# A nanobody on the strands of a Chloroflexota protein

The surface we are looking at is made mainly of two stretches of beta strand and the loops beside them. It belongs to our target, a gamma-butyrobetaine hydroxylase-like N-terminal domain-containing protein from Chloroflexota, and the binder covering it is a nanobody.

Here is the target: MMNMDRRSTQPPKPANITVDRNSGYLRITWLDGHVSDYSLQWVRSHCPCATCREERRVAALDTDPLRLHSGPPPSTQVAGAELVGNYALRLRWSDGHDSGIFSFEALRRSCPCAACNPDGPPPFLPDY

And here is the starting nanobody: EVQLVESGGGLVQAGGSLRLSCVASGIIRVLIHMAWYRQPPGNERDWVATILFDETNYADSVKGRFTVSRDNAKNTLYLQMNSLEPEDTATYYCWDKKLKIWGQGTLVTVSS

The two are predicted to dock like this:
Amino acid sequence: MMNMDRRSTQPPKPANITVDRNSGYLRITWLDGHVSDYSLQWVRSHCPCATCREERRVAALDTDPLRLHSGPPPSTQVAGAELVGNYALRLRWSDGHDSGIFSFEALRRSCPCAACNPDGPPPFLPDY
Amino acid sequence: EVQLVESGGGLVQAGGSLRLSCVASGIIRVLIHMAWYRQPPGNERDWVATILFDETNYADSVKGRFTVSRDNAKNTLYLQMNSLEPEDTATYYCWDKKLKIWGQGTLVTVSS
């Protein structure tokens, strides 16, 4: 009935993380050999920081089609990437946004491949 | 394409210290599972140290003298080498264990 090996409680750990600015994706190879390729546009638009989640919550309530946000759209260019302890990745975007902490558990759960998420990946954190 | 580039080698007197650096170039790469190897003249490459996240392991011949570390903000792997001996003379290579790529190496010469 239950596949305990497939649903192990051990946290997923990456073996390799690269960001290719030209192709616009983040690639993670996990220790079990699985490969996840995330669109940088999708990663930025689903940033799990409190500010971005609140902005998405407020935007979802606004039905005015003529409302415009001030300023340029958020950057999808990555300026840096670094580990946070043993559990997460922090991305720094070229516009200076750097408050998103992407846990490896969330990244693995949100792998966009058809085997992992045939209906598309869930957001890194639940929206309200 | 990812390339690893070592630097910091040179000539040093026995008992001295050097710090080697390894960076990835070409794309942004987080250096997670990395190793240092060395190749003494006329010999095969020998393992020196491994780092996986914050866990480190060392060859017995360098324990207590060498320290591997990573600066995550700079995406740079370091090897601090203290109390150097002439037997430490070698070309030092960084190795990415998951991509299975080597750097070009940096020469360390320890004179007596």

We number residues sequentially along each chain, without an antibody numbering scheme. The structures are models and the effects on binding are computed estimates, none of them checked by experiment.

At the start, the binder's CDR1 lies along the target strand running from Ala15 to Asp20 and reaches across to Ala81 and Leu83 on the second stretch. CDR2 sits near the target's Pro14 and Asn86, and CDR3 near its Ala15 and Asn16. Mutations are always in the nanobody, and we compare each mutant with the parent, the best design up to that point.

## The CDR2 and CDR3 flanks

We begin with F53E in CDR2, where Phe53 rests against the target's Lys13, Pro14, Leu83, Asn86 and Phe104. Under F53E, predicted affinity drops sharply. The model no longer places the nanobody with confidence. Trading a ring for a charge on a largely nonpolar patch is plausibly costly, at least in this parent.

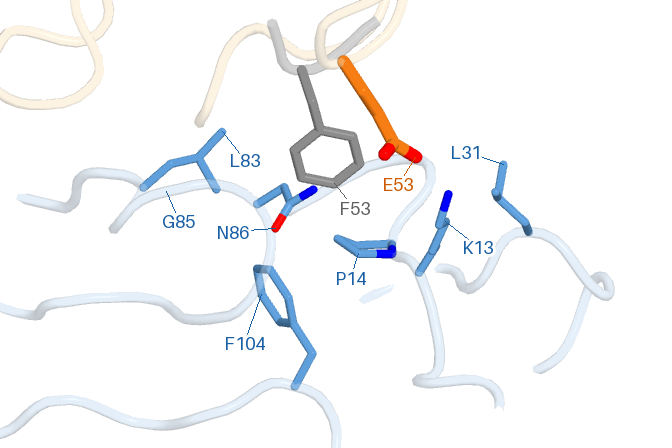
F53E beside the target's Lys13, Pro14, Leu83, Asn86 and Phe104, with the old side chain gray, the new one orange and target residues blue. In every panel, a dashed line is a polar contact in that particular model; the text goes by what most predictions agree on, which may be fewer bonds.

In CDR3, Leu99 leans on the target's Asn16. Consider L99F, which is predicted to worsen binding greatly. No reliable pose emerges, so we can only infer that a rigid ring is too bulky for this spot.

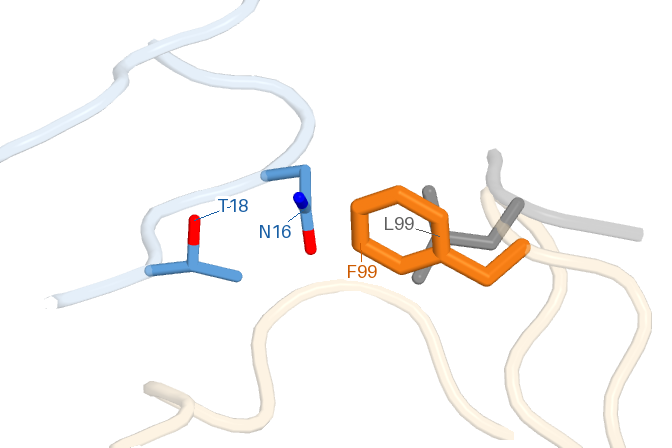
L99F near the target's Asn16 and Thr18.

Now we pair D54S with L99S. Asp54 hydrogen-bonds to the target's Asn86, and Leu99 is still against Asn16. Here, predicted binding stays about where it is. Ser54 keeps the hydrogen bond, while Ser99 makes no lasting contact. Position 99 seems to accept shrinking more readily than added bulk. We keep the parent, as we do with every tie.

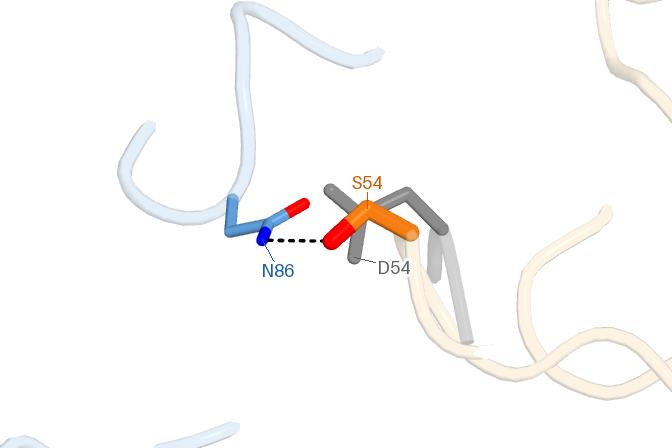
D54S with the target's Asn86.

Next come R29S and I32F in CDR1. Arg29 hydrogen-bonds to the target's Asn16 and lies against Thr18, while Ile32 nestles among Pro14, Ala15, Asn16, Ile17 and Leu83. Following these mutations, the modeled complex shows severely impaired binding. Its pose becomes uncertain. Serine may be too short or phenylalanine too large, and this mutant cannot separate the two.

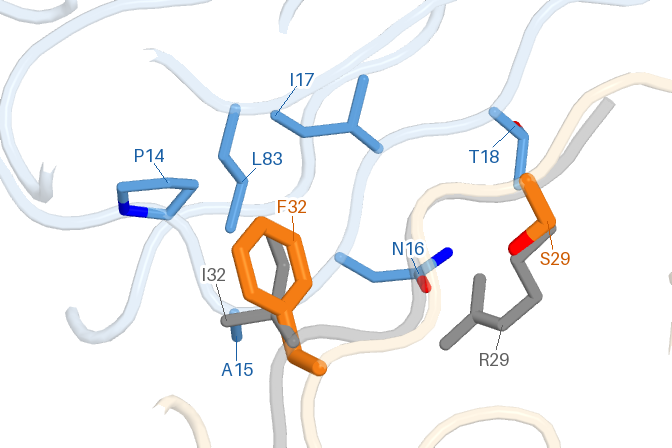
I32F and R29S along the target's Pro14 to Thr18, with Leu83.

T56P changes a CDR2 threonine that has no regular contact with the target. As a variant of the parent, it is predicted to bind about equally well. Proline makes no contact either, and the loop apparently accommodates its constrained backbone.

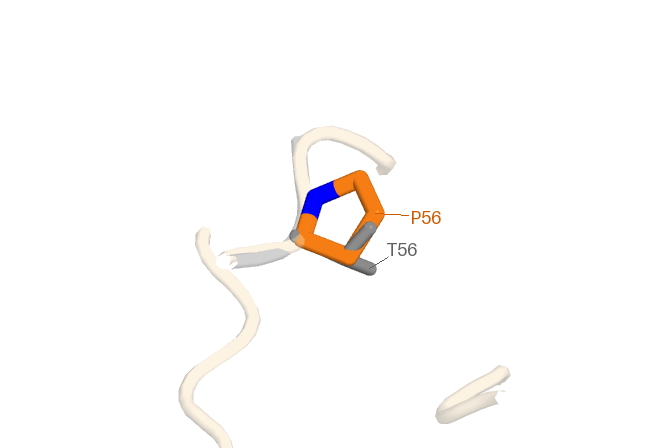
T56P, with no target residue close enough to draw.

## Around the Ala15 to Asp20 strand

With I28L we alter a residue that forms a backbone hydrogen bond with the target's Val19 and presses on Val19, Arg21 and Val78. For this mutant, the computed strength of binding persists. Leucine keeps the backbone bond and the Val19 contact, and otherwise shifts toward Gly80 and Ala81. A similarly sized hydrophobe seems to find equivalent packing.

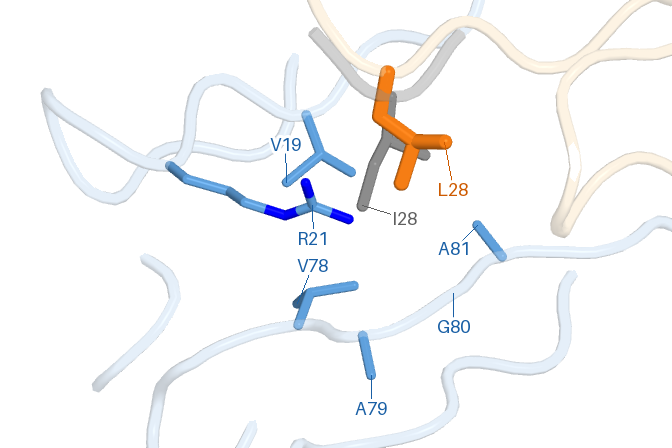
I28L among the target's Val19, Arg21 and Val78 to Ala81.

K98E reverses a charge in CDR3, where Lys98 touches the target's Ala15. Under K98E, predicted affinity goes up. Glutamate touches both Ala15 and Asn16, so a closer fit may help, though no salt bridge appears to explain a preference for the charge. This mutant becomes the parent.

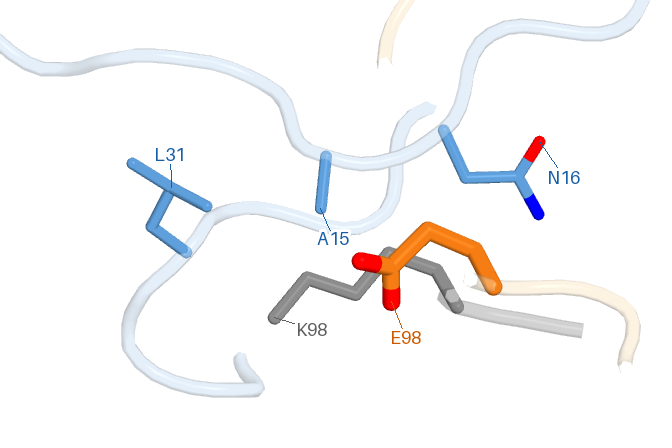
K98E near the target's Ala15, Asn16 and Leu31.

In this parent, Ile32 sits against the target's Pro14, Ala15, Ile17 and Leu83. Consider I32P, which is expected to weaken binding drastically. The model finds no convincing placement. Proline gives up isoleucine's reach and restricts the backbone, and either could upset the fit.

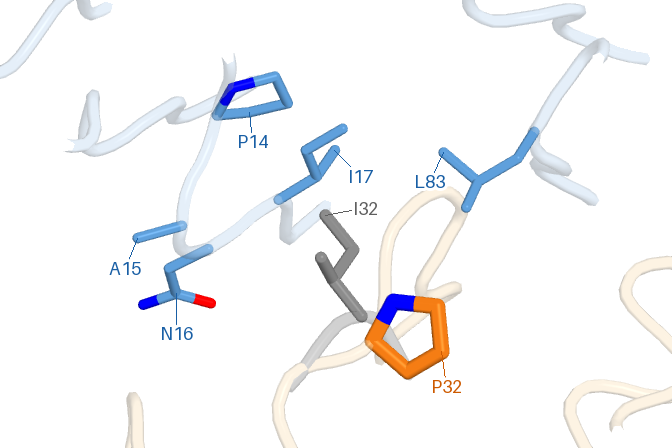
I32P laid onto the parent's pose, with the target's Pro14 to Ile17 and Leu83.

We now combine R29E with F53E. Arg29 contacts the target's Asn16 and Thr18, and Phe53 covers its patch from Lys13 and Pro14 to Phe104. This time, predicted binding stays roughly level. Glu29 preserves the Asn16 hydrogen bond and the Thr18 contact, and Glu53 forms a salt bridge with the target's Lys13. The binder's His33 also meets Ala15, and its Asn75 bonds to the backbone of Ala81. So the ring at 53 is replaceable in some settings, though we cannot tell whether Glu29, the inherited Glu98 or both make the difference. The parent stays.

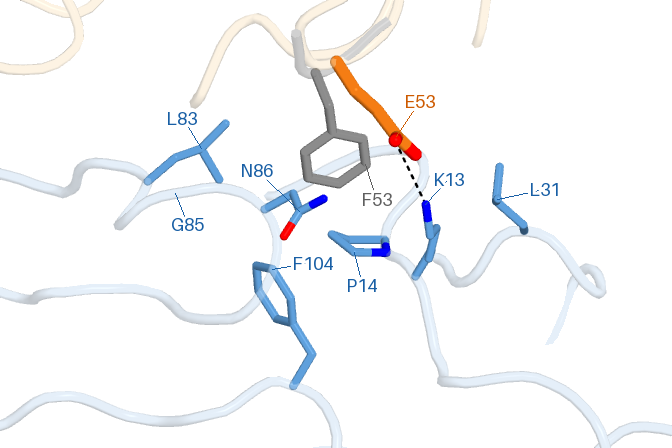
F53E with the target's Lys13, Pro14, Leu83, Asn86 and Phe104.

R29K keeps the positive charge of that same arginine, which bonds to the target's Asn16 and lies on Thr18. Following R29K, the modeled complex shows greatly improved binding. Lysine retains both interactions and packs against Asn16 as well, while the binder's Ile28 loses touch with Arg21. Its slimmer tip may fit more easily, but such modest contact changes hardly explain so large a gain. We carry Lys29 forward.

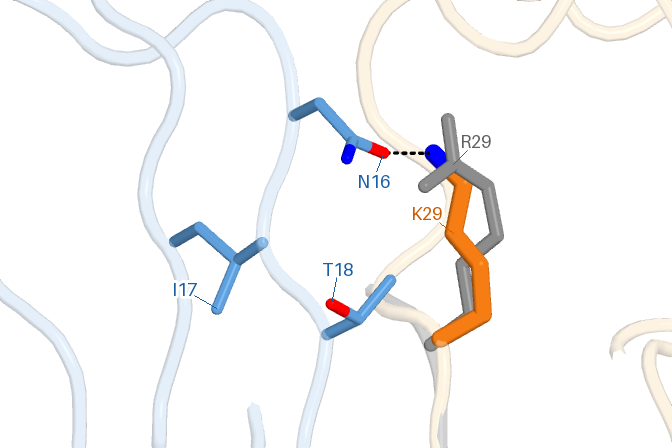
R29K over the target's Asn16, Ile17 and Thr18.

## Between the strands and out to the edges

Take V30A with D96E. Val30 pairs its backbone with the target's Ile17 and fills the space among Ile17, Ala81 and Leu83, while Asp96 has no stable contact. This variant of the parent is predicted to be a weaker binder. Ala30 keeps the backbone bond but packs only on Leu83, and Glu96 just grazes Asn16. The binder's Ile28 gains contacts, and its Ile27 loses Asp20. Poorer filling at 30 is a likely cause, although Glu96 may contribute.

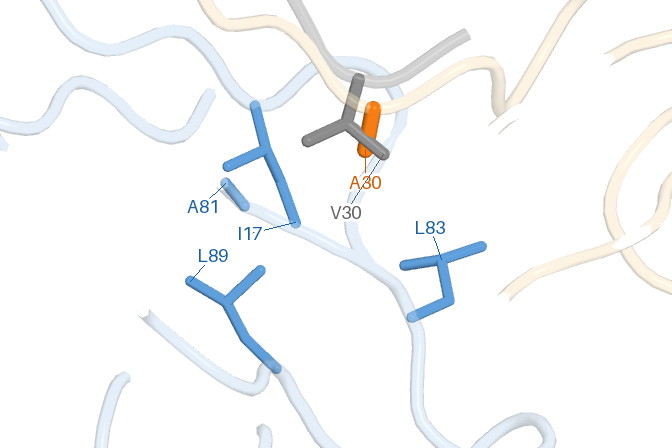
V30A among the target's Ile17, Ala81, Leu83 and Leu89.

T56I revisits the threonine that stands clear of the target. For this mutant, predicted binding strength is essentially unchanged. Isoleucine also stays out of contact, so its added hydrophobic surface presumably has nothing to cover.

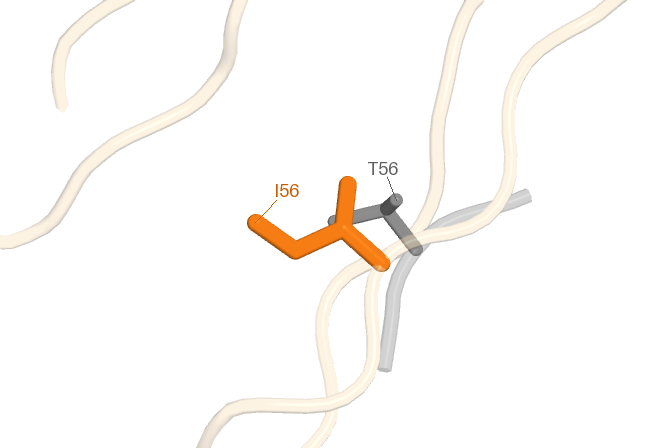
T56I, with no target residue near enough to show.

Now I27V comes with D54L. Ile27 lies on the target's Thr18 and Asp20, and Asp54 by now only brushes Asn86. Under these mutations, computed affinity goes down. Val27 holds Thr18 but loses Asp20, Leu54 scarcely reaches Asn86, and the binder's Ile28 regains Arg21. The lost contact could matter, as could putting a greasy side chain beside a polar amide.

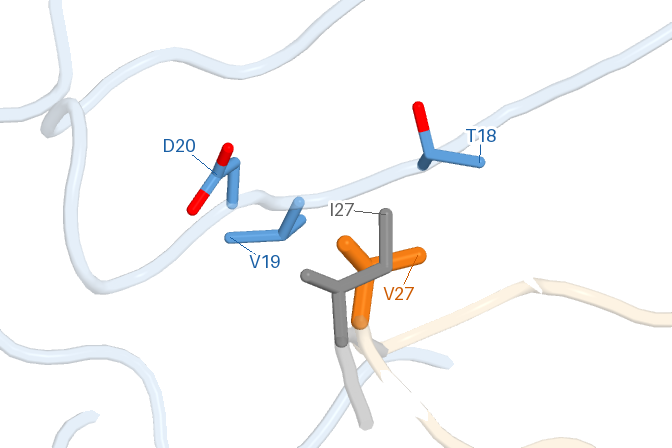
I27V beside the target's Thr18, Val19 and Asp20.

Again we start from Ile27 on the target's Thr18 and Asp20, and now also change the binder's Leu31, which has no consistent contact. Consider I27V with L31F, which is predicted to improve binding. Val27 keeps both partners, and Phe31 only skims Leu83. The binder's framework Asn72 gains a hydrogen bond to the target's Glu82, and its Ile28 trades side-chain contact with Val19 for Arg21. Meanwhile, Phe53 lets go of the target's Phe104, and Glu98 of Asn16. The nanobody may be seated a little differently. Neither mutation is tried alone, so we credit the pair and make this the parent.

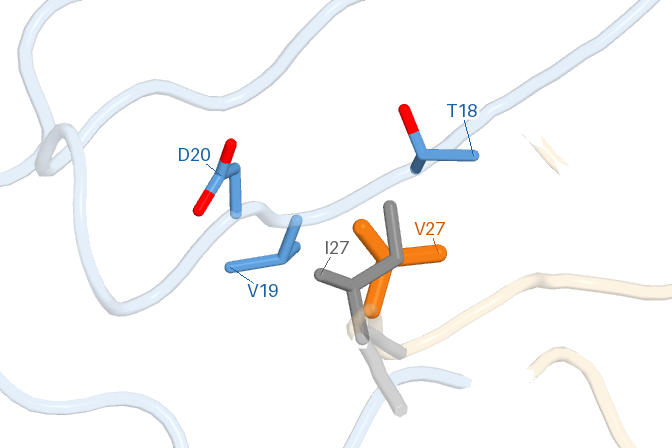
I27V with the target's Thr18 to Asp20.

## The CDR1 core

We turn to I32R with E98D. Ile32 now contacts the target's Pro14, Asn16, Ile17 and Leu83, and Glu98 touches Ala15. Here, predicted binding falls steeply. Arg32 hydrogen-bonds to the backbone of Pro14 and still touches Leu83, but it abandons Asn16 and Ile17. Asp98 keeps Ala15, and the binder's Phe53 loses Pro14. A long, charged residue probably suits this mostly nonpolar site poorly, though the shorter acid at 98 could share the blame.

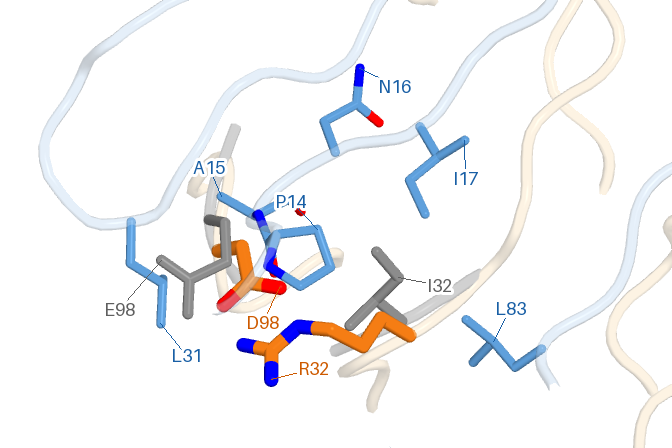
I32R and E98D near the target's Pro14 to Ile17, Leu31 and Leu83.

K29R restores arginine where lysine bonds to the target's Asn16 and rests on Thr18. Following K29R, the modeled complex shows much poorer binding. Arginine hydrogen-bonds to both residues, but it no longer packs on Thr18, and the bond from the binder's Asn72 to Glu82 disappears. Its broad tip may shift the seating. An added hydrogen bond is no guarantee of a better interface.

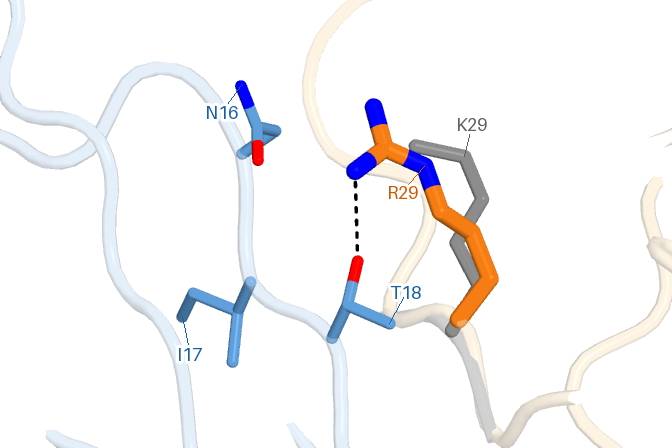
K29R along the target's Asn16, Ile17 and Thr18.

I28V and V30T change the residues whose backbones pair with the target's Val19 and Ile17. Ile28 also contacts Arg21, Val78 and Ala79, and Val30 contacts Ile17, Ala81 and Leu83. This variant is predicted to be a far weaker binder than the parent. Both backbone bonds survive, and the binder's Phe53 regains Phe104. Val28 moves to Gly80 and Ala81, while Thr30 adds a bond to the backbone of Ile17 and loses Ala81. Since Leu28 makes a similar move harmlessly, I suspect the smaller volume at 28, the polarity at 30, or both.

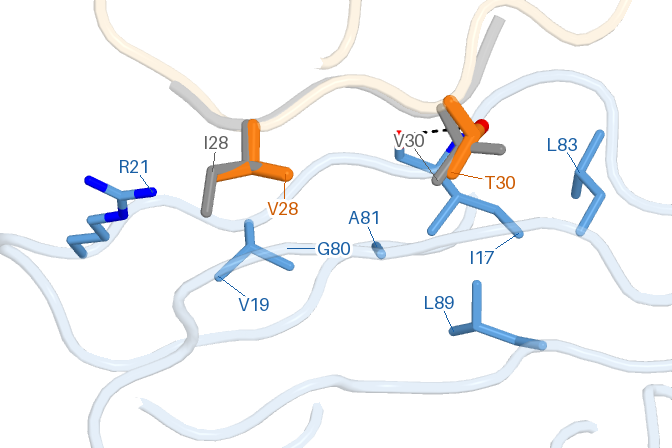
I28V and V30T with the target's Ile17, Val19, Arg21, Gly80, Ala81, Leu83 and Leu89.

Take I28E with I32A. Ile28 lies against the target's Arg21, Val78 and Ala79, and Ile32 against Pro14, Asn16, Ile17 and Leu83. For this mutant, predicted binding strength shrinks dramatically. No dependable pose remains. Stripping hydrophobic packing from both ends of the segment is the likely reason, and the nearby Arg21 is evidently not enough to rescue the pair.

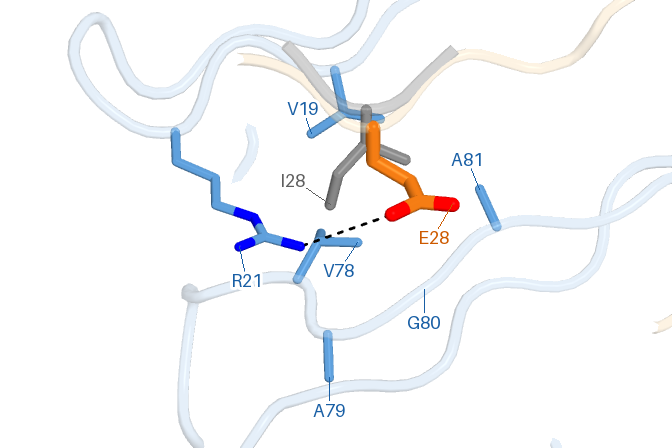
I28E near the target's Val19, Arg21 and Val78 to Ala81.

## The whole interface

The best design carries K98E, R29K, I27V and L31F. It has a confidently modeled interface and is predicted to bind far better than the starting nanobody.

Its sequence is: EVQLVESGGGLVQAGGSLRLSCVASGVIKVFIHMAWYRQPPGNERDWVATILFDETNYADSVKGRFTVSRDNAKNTLYLQMNSLEPEDTATYYCWDKELKIWGQGTLVTVSS

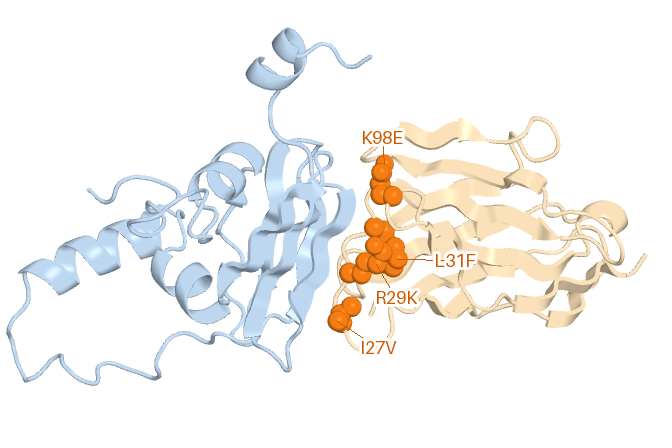
The final complex, with the target pale blue, the binder pale orange and side chains that differ from the start as orange spheres.

So what does this target want? The predictions favor a CDR1 that pairs its backbone with the target's Val19 and Ile17 and supplies well-fitted aliphatic side chains: isoleucine or leucine at 28, valine at 30 and isoleucine at 32. Between them, they clearly prefer lysine to arginine at 29, facing the target's Asn16 and Thr18. Val27 and Phe31 are favored as a pair.

On the flanks, the predictions favor glutamate over lysine at 98 and keep phenylalanine at 53, where glutamate is tolerated only alongside other changes. Position 54 accepts a small polar residue, and 56 appears indifferent. The binder's framework helps too, with Asn72, Ala73 and Asn75 hydrogen-bonding to the target's Glu82, Arg92 and Ala81, respectively.

The models argue against a bulky ring at 99 and proline at 32. With less certainty, because those mutations come in pairs, they also discourage leucine at 54, other replacements at 32, and smaller or more polar side chains at 28 and 30.